Editing a nanobody against the arginine repressor, one design at a time

The target is the arginine repressor from Actinomycetota, a protein that controls arginine metabolism genes. The chain used here may be only one domain of it. The binder is a nanobody, a single antibody domain that reaches its target mainly through three loops, CDR1, CDR2 and CDR3. Both chains are numbered sequentially from their first residue, so the positions don't follow an antibody numbering scheme.

Target sequence: MTQATVSRDVADIGLKKNSAGNYVLAQEEELKTILKTLVKKVTYSANIVLINTLPAAGQTVASYLDKAKLDGVMGSVAGDDTIFLLVAEDHDAETITIELRALKED

Starting nanobody: QVQLQESGGGLVQAGDSLRLSCAASGRTDSIWLMGWFRQAPGKEREFVAGILSSNDSTHYADFVKGRFTISRDNVKNTVYLQMNSLKPEDTAVYYCAARDSIIRTSPRGSNYYWGQGTQVTVSS

The two are predicted to dock like this:
Amino acid sequence: MTQATVSRDVADIGLKKNSAGNYVLAQEEELKTILKTLVKKVTYSANIVLINTLPAAGQTVASYLDKAKLDGVMGSVAGDDTIFLLVAEDHDAETITIELRALKED
Amino acid sequence: QVQLQESGGGLVQAGDSLRLSCAASGRTDSIWLMGWFRQAPGKEREFVAGILSSNDSTHYADFVKGRFTISRDNVKNTVYLQMNSLKPEDTAVYYCAARDSIIRTSPRGSNYYWGQGTQVTVSS
Repeated sequence: MTQATVSRDVADIGLKKNSAGNYVLAQEEELKTILKTLVKKVTYSANIVLINTLPAAGQTVASYLDKAKLDGVMGSVAGDDTIFLLVAEDHDAETITIELRALKED
Repeated sequence: QVQLQESGGGLVQAGDSLRLSCAASGRTDSIWLMGWFRQAPGKEREFVAGILSSNDSTHYADFVKGRFTISRDNVKNTVYLQMNSLKPEDTAVYYCAARDSIIRTSPRGSNYYWGQGTQVTVSS
């Protein structure tokens, strides 16, 4: 298609028909990229998911995670290279950790 | 819609092995991660193992420690959980699970799909 072919094809990695769908697919690929490139480790303790990032990347990574609206995550606190995700009581921090690791490896 | 059907549960003795199977049907091309959870009496449901549809990478809960192995067949509609060196604490209902996306607003969906569960009982 020509309306999406010229400059938008370079930026558009999704195949969805509506703009909300295209944004969500691009957001998913951006999150994968950020996790691969800026995150060193994902682990958990009790109801906290701990994410260790490269120096100075903590708030950037947290911004992408917040936009993803992850199930069971009530909120986050980000420092320079560390993010804590608070996990709701009806969710499991280990599960979220494993899913984030899986997304990072995808 | 994804439907999941588990099989392979049963009663075994400590040290035995069991192999669980989960067949997926329906809209299986949307599945991102497929695997297993378990729920023991009086405990919360917990993740056991999962396999990514895109590259077959495998992911395990810490308690597994190499005793369980997840795998997928060539057509990728069935996953297996090989459980070795079973202990009484592995007694639980094992649920097959599949997920479309971790991102809640994904157009693919962010649903979890669950089987009805298969009982695994490990006696001493």

Every structure and every binding outcome below is a computer prediction, not a laboratory measurement.

In the starting model, CDR1 and CDR2 lie against a target helix that includes Glu94, Thr95, Ile98, Glu99, Ala102 and Leu103. The binder's Trp32, in CDR1, covers Glu99, Ala102 and Leu103 and hydrogen-bonds to Asp106. From CDR2, Leu52 rests on Ala102 and Asp106, while Ser54 and Asn55 hydrogen-bond near the helix's end. CDR3 reaches further. Its Arg99 forms a salt bridge with the target's Glu99 (the shared number is a coincidence), its Ile103 sits among Glu28, Leu31 and Ala68, and its Arg104 pairs with Asp71. The site therefore mixes greasy patches with many acidic residues.

Each design below edits the best one so far, called the parent. A design that does better becomes the new parent; otherwise the parent stays.

The first design carries p.Leu33Arg, in CDR1. It is strongly disfavored by the calculation. In the parent, Leu33 makes only slight contact with the target's Glu99. Arginine might seem a good partner for that acid, but the model no longer settles on a reliable placement for the nanobody. A likely reason is that a charged side chain is costly in a spot lined by greasy neighbors.

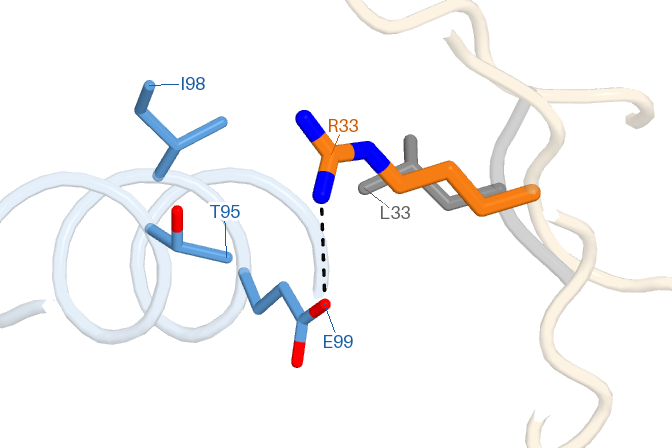
Close-up of p.Leu33Arg, with the old side chain in gray, the new one in orange and the target's Thr95, Ile98 and Glu99 in blue. Here and below, any dashes link polar atoms that lie close in one sampled model; the description keeps to bonds found in a majority of the models.

The next design pairs p.Trp32Val in CDR1 with p.Ser106Tyr in CDR3. It is far less likely to bind, by the model. Trp32 covers Glu99, Ala102 and Leu103 and hydrogen-bonds to Asp106, whereas Ser106 has no lasting target contact. Valine is much smaller than tryptophan and cannot make that side-chain hydrogen bond, which probably hurts. The added tyrosine may contribute too, as the two edits are not separated.

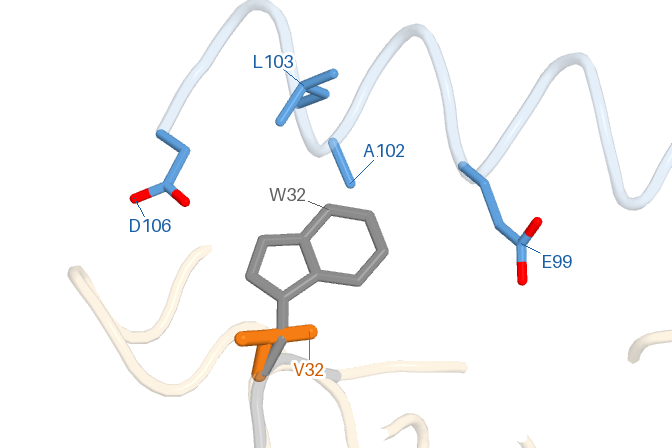
Close-up of p.Trp32Val laid onto the earlier design's pose, with the target's Glu99, Ala102, Leu103 and Asp106.

In CDR2, p.Ser54His is tried alone. The edit is predicted to be very harmful. Ser54 is a small residue that hydrogen-bonds to the target's Asp106. Histidine can also form hydrogen bonds, so lost polarity is not an obvious explanation. Its greater bulk may be the problem, though with no dependable pose there are no new contacts to confirm this.

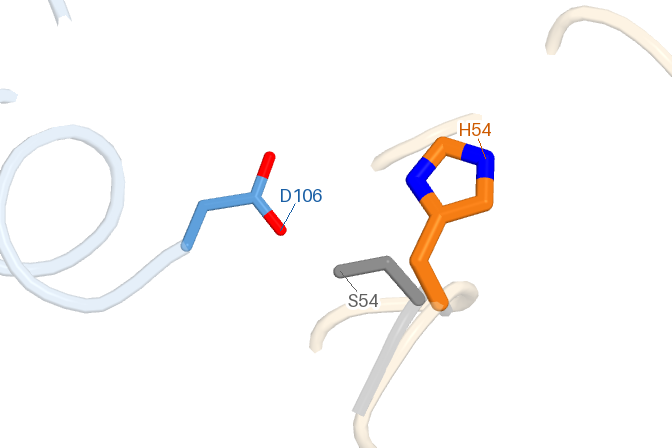
Close-up of p.Ser54His, with the target's Asp106.

Another design combines p.Asn55Arg in CDR2 with p.Arg104Tyr in CDR3. It underperforms the parent in silico by a wide margin. Asn55 hydrogen-bonds to the backbone of the target's Glu105. Arg104 pairs backbone to backbone with Ala68, lies on Lys69 and forms a salt bridge with Asp71. Size is one possible reason: a long arginine replaces a compact asparagine, and a broad ring replaces a slim, flexible chain. Which edit does the damage is unknown.

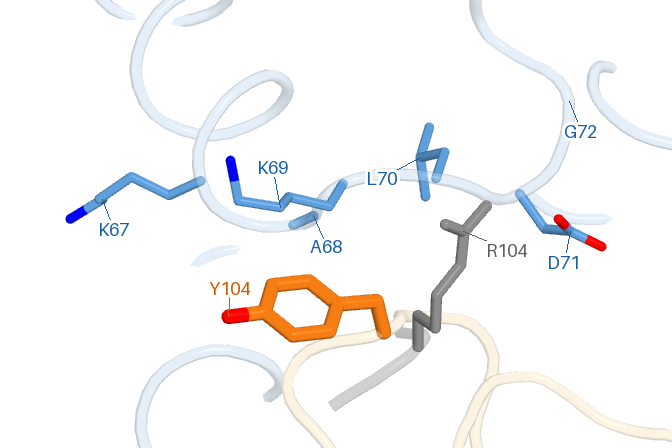
Close-up of p.Arg104Tyr, with the target's Lys67, Ala68, Lys69, Leu70, Asp71 and Gly72.

Late in CDR3, p.Tyr112Leu replaces a large aromatic residue with a smaller, greasy one. The design is favored by the calculation and becomes the parent. Tyr112 had lain on the target's Glu99 and hydrogen-bonded to it; Leu112 has no steady target contact of its own. The gains are elsewhere: Leu33 now rests on Ala102, Phe47 on Glu94, and Ile102 pairs backbone to backbone with Asp71. In exchange, His59 loses Ile98, and Asp62 loses its hydrogen bonds to Tyr44 and Glu94. Perhaps the smaller side chain lets its neighbors settle better.

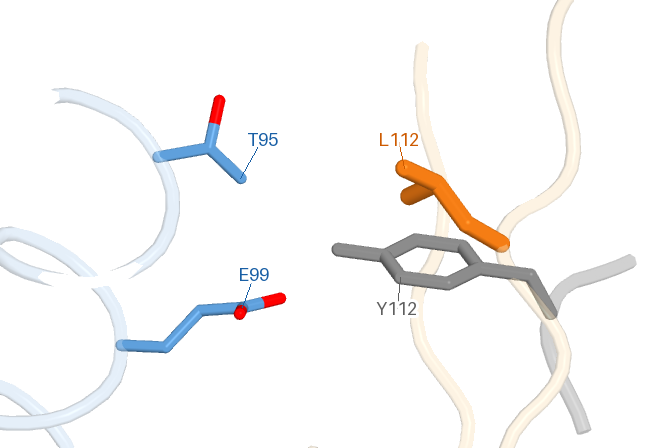
Close-up of p.Tyr112Leu, with the target's Thr95 and Glu99.

The next design joins p.Leu33Phe in CDR1 to p.Leu52Ile in CDR2. Together they outperform the parent in silico, and the pair is carried forward. Phe33 lies against Thr95 and Glu99, where Leu33 had touched Ala102. Ile52 covers Ile98, Glu99 and Ala102, giving up Asp106. The whole pose shifts: Trp32 now hydrogen-bonds to Glu99 instead of Asp106, Phe37 reaches Asp92, and His59 regains Ile98, while Ser54 and Asn55 lose their hydrogen bonds. The larger aromatic ring may help by covering more of the helix, but the credit belongs to the pair.

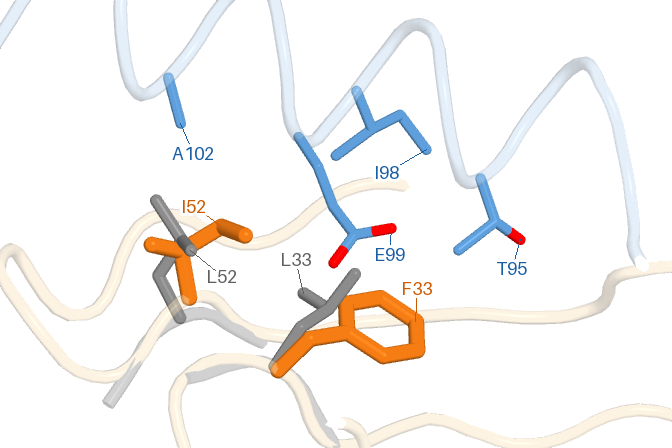
Close-up of p.Leu52Ile and p.Leu33Phe, the old binder laid onto the new pose, with the target's Thr95, Ile98, Glu99 and Ala102.

Back in CDR1, p.Trp32Ser is combined with p.Thr105Arg in CDR3. The calculation strongly disfavors this design. In the current parent, Trp32 hydrogen-bonds to Glu99 and covers Glu99, Ala102 and Leu103, while Thr105 has no steady target contact. Serine is too small to replace that aromatic surface, a plausible cause, but the new arginine cannot be cleared on this evidence.

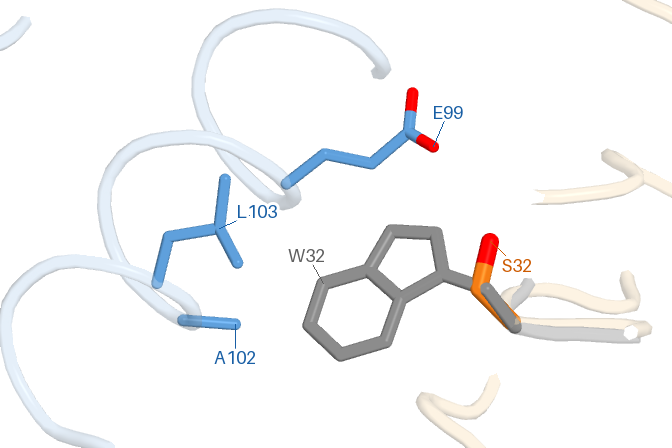
Close-up of p.Trp32Ser laid onto the earlier design's pose, with the target's Glu99, Ala102 and Leu103.

The next pair is p.Met34Thr in CDR1 and p.Leu112Gln in CDR3. Binding is predicted to be much less likely. Met34 does not touch the target. Leu112, since the pose shifted, lies against the target's His91, and its backbone hydrogen-bonds to Asp71. Glutamine is polar where leucine is greasy, which may weaken the fit there, but the two edits arrive together.

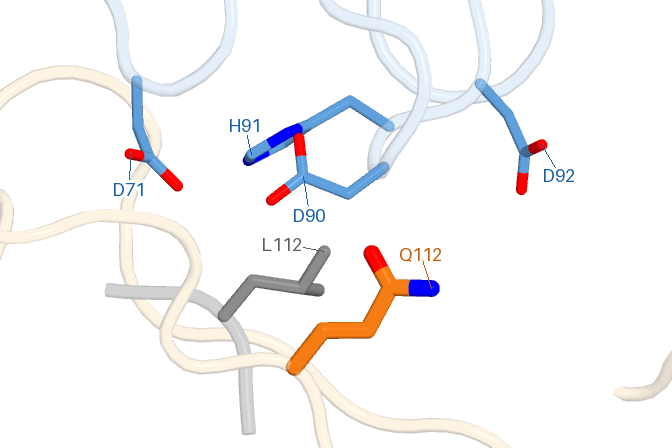
Close-up of p.Leu112Gln, with the target's Asp71, Asp90, His91 and Asp92.

Now p.Trp32Ser is made by itself. It is predicted to be very harmful. With no second edit to share the blame, losing this tryptophan is enough to cost the model its confident placement. Serine can form hydrogen bonds, so the likelier loss is the broad aromatic cover over Glu99, Ala102 and Leu103.

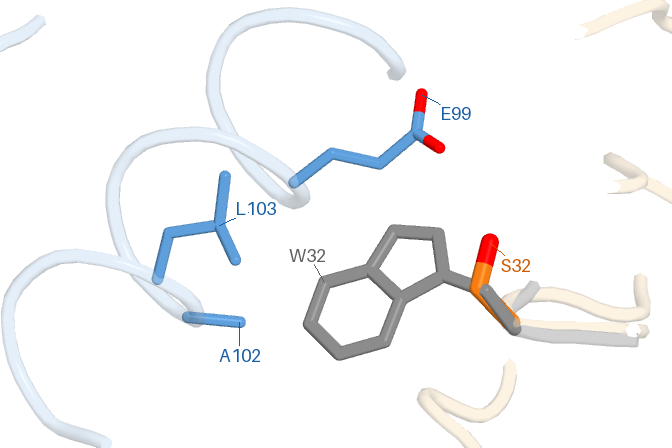
Close-up of p.Trp32Ser on its own, laid onto the earlier design's pose, with the target's Glu99, Ala102 and Leu103.

Two CDR3 edits come next, p.Ser101Lys and p.Leu112His. The design falls far behind the parent in silico. Ser101 only grazes the target's Asp71, and lysine's opposite charge might look attractive there. Leu112 lies on His91. Replacing its greasy side chain with a polar ring may be unfavorable, but neither edit can be singled out.

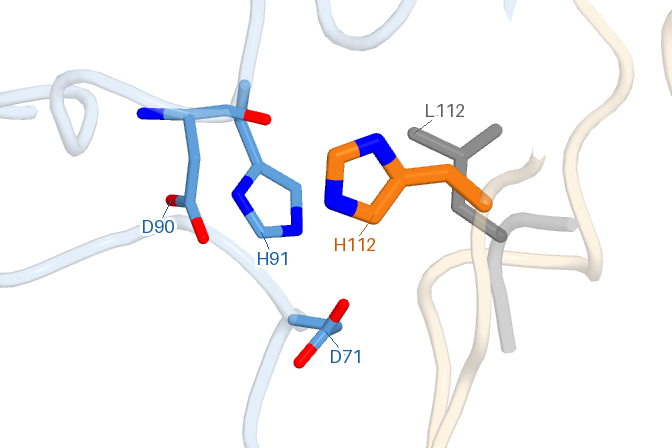
Close-up of p.Leu112His, with the target's Asp71, Asp90 and His91.

In CDR1, p.Met34Thr is tested alone. The edit is predicted to be harmless, with no meaningful change, so the parent stays. Neither methionine nor threonine has a steady target contact, and the one listed loss is Ile52's contact with Glu99. Position 34 probably matters little to the interface directly. This also shifts suspicion for the earlier pair toward p.Leu112Gln, unless the two edits are harmful only in combination.

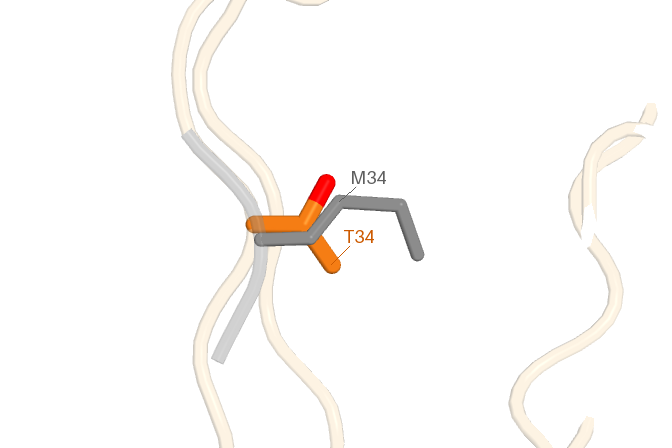
Close-up of p.Met34Thr, where no target residue is close enough to be drawn.

At the start of CDR3, p.Arg99Asn swaps a long, positively charged side chain for a short, neutral one. By the model, the result is far less likely to bind. Arg99 forms salt bridges with both Asp71 and Glu99 of the target and lies against Glu99. Asparagine has no charge to offer these two acids, which is the likely reason.

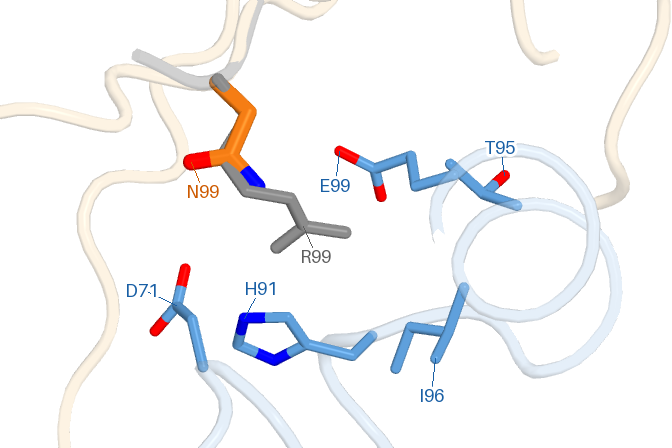
Close-up of p.Arg99Asn laid onto the earlier design's pose, with the target's Asp71, His91, Thr95, Ile96 and Glu99.

The next design changes p.Phe33His in CDR1 and p.Ser110Arg in CDR3. It is heavily disfavored by the calculation. Phe33 covers Thr95 and Glu99, and Ser110 hydrogen-bonds to Asp71 and His91. Histidine is smaller and more polar than phenylalanine, and arginine is far bulkier than serine. Either change could upset the fit, and the design does not say which one does.

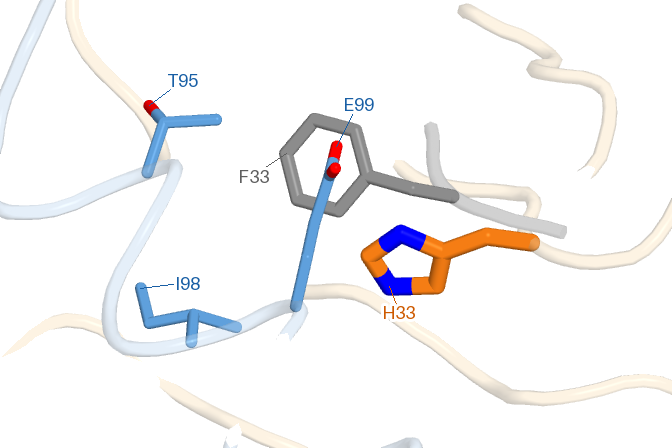
Close-up of p.Phe33His, with the target's Thr95, Ile98 and Glu99.

Here p.His59Arg in CDR2 is joined by p.Ser110Glu in CDR3. The combination is predicted to be very harmful. His59 rests on the target's Ile98, while Ser110 hydrogen-bonds to Asp71 and His91. Glutamate would bring a negative charge close to Asp71, so repulsion is a reasonable suspect, though the arginine at 59 could also be at fault.

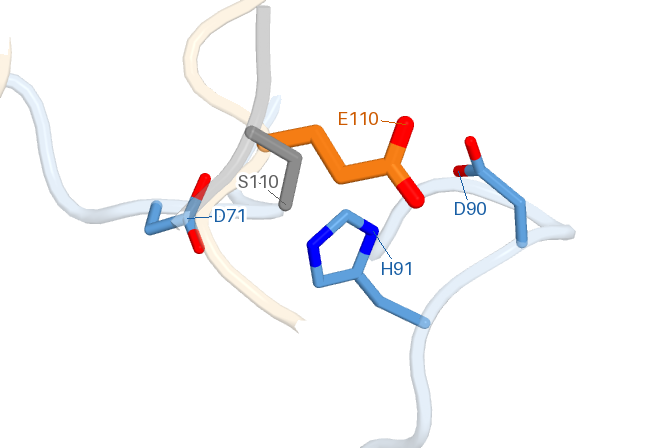
Close-up of p.Ser110Glu laid onto the earlier design's pose, with the target's Asp71, Asp90 and His91.

Two more CDR3 edits, p.Arg104Gln and p.Ser110Thr, are made together. The design is more likely to bind, by the model, and becomes the parent. Gln104 keeps its predecessor's backbone pairing with Lys69 and its contact with Asp71. Thr110 keeps the hydrogen bonds to Asp71 and His91, as expected from a residue that retains serine's hydroxyl group. The listed contacts are the same before and after, so they explain why nothing is lost but not why the prediction improves.

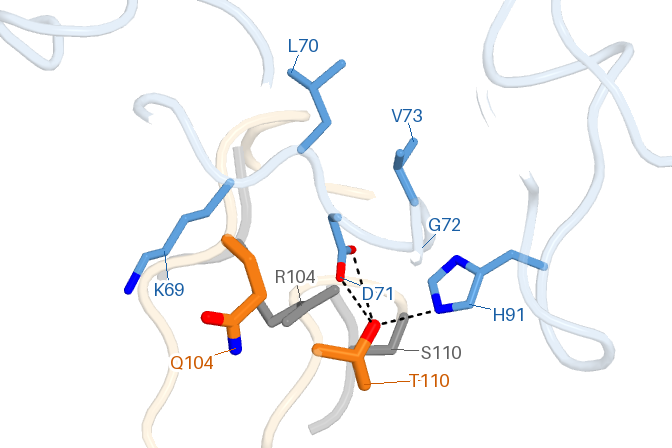
Close-up of p.Arg104Gln and p.Ser110Thr, with the target's Lys69, Leu70, Asp71, Gly72, Val73 and His91.

Also in CDR3, p.Thr105Asp puts a negative charge where there was none. It underperforms the parent by a large margin in silico. Thr105 has no steady target contact, so the contacts do not explain the drop. The new charge may be poorly tolerated in this part of the loop, but that is only a guess.

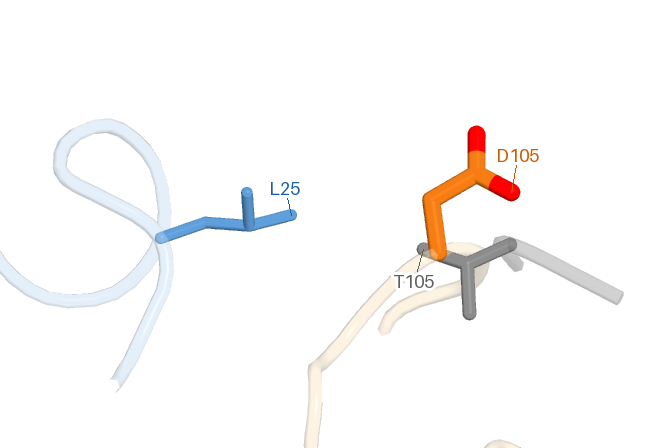
Close-up of p.Thr105Asp, with the target's Leu25.

The next design trims two greasy residues, with p.Ile52Gly in CDR2 and p.Ile103Val in CDR3. The calculation disfavors it strongly. Ile52 covers Ile98, Glu99 and Ala102; Ile103 sits among Gln27, Glu28 and Leu31. Glycine has no side chain to cover the helix, while valine is only slightly smaller than isoleucine. The glycine looks like the greater loss, but the edits were not tried apart.

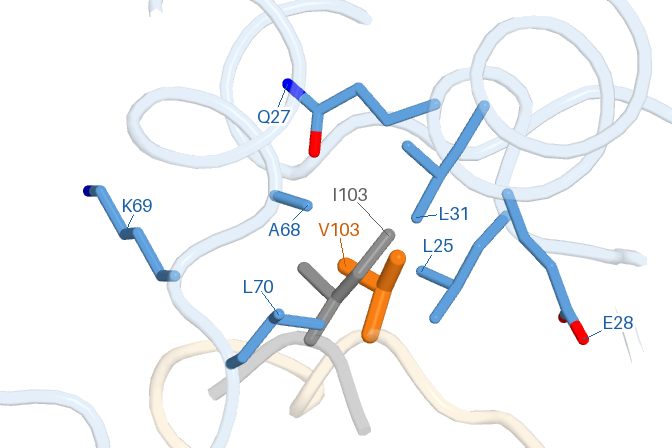
Close-up of p.Ile103Val, with the target's Leu25, Gln27, Glu28, Leu31, Ala68, Lys69 and Leu70.

Position 99 in CDR3 is edited again, this time with p.Arg99Gln. The edit is predicted to be very harmful. In the parent, Arg99 forms salt bridges with the target's Asp71 and Glu99 and hydrogen-bonds to His91. Glutamine is longer than asparagine but equally neutral, and both replacements fare badly, so the missing positive charge is the simplest explanation.

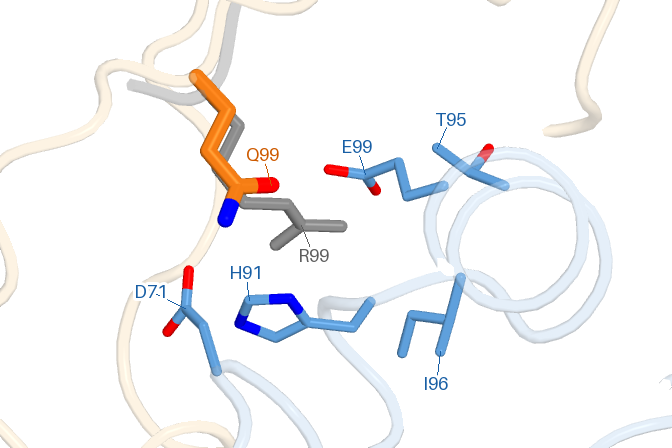
Close-up of p.Arg99Gln laid onto the earlier design's pose, with the target's Asp71, His91, Thr95, Ile96 and Glu99.

The best design overall is therefore the one that introduced p.Arg104Gln and p.Ser110Thr, which also carries p.Tyr112Leu, p.Leu33Phe and p.Leu52Ile. It is predicted to be far better than the starting nanobody, with a confidently modelled interface.

Best design: QVQLQESGGGLVQAGDSLRLSCAASGRTDSIWFMGWFRQAPGKEREFVAGIISSNDSTHYADFVKGRFTISRDNVKNTVYLQMNSLKPEDTAVYYCAARDSIIQTSPRGTNLYWGQGTQVTVSS

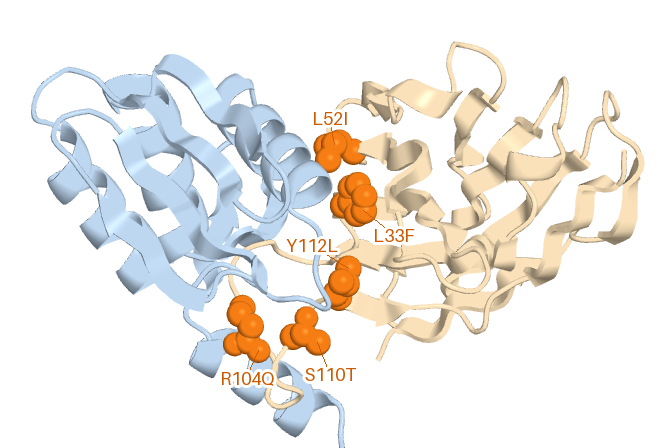
The whole final complex, with the target in pale blue, the binder in pale orange, and the side chains that differ from the start as orange spheres.

What does this target want from a binder? The predictions favor a large aromatic residue at 32, where tryptophan covers Glu99, Ala102 and Leu103, and a positive charge at 99 to answer Asp71 and Glu99. These are the clearest lessons, since single edits at each position were enough to spoil the model.

Around them, the predictions favor greasy side chains against the helix and its surroundings: phenylalanine at 33, isoleucine at 52 and isoleucine at 103. Support for these is softer, because most of the evidence comes from paired edits. At 112, leucine is favored over tyrosine, while polar glutamine and histidine appeared only in designs that did badly. At 110, a small hydroxyl residue suits Asp71 and His91; arginine and glutamate there also came in failing pairs. Glutamine is acceptable at 104, alongside threonine at 110.

The things to avoid, according to the model, are shrinking Trp32, neutralizing Arg99, placing arginine at 33, histidine at 54 or aspartate at 105. Position 105 is a useful caution: a residue without a steady target contact can still be sensitive, whereas Met34, also without one, accepts threonine with little predicted change.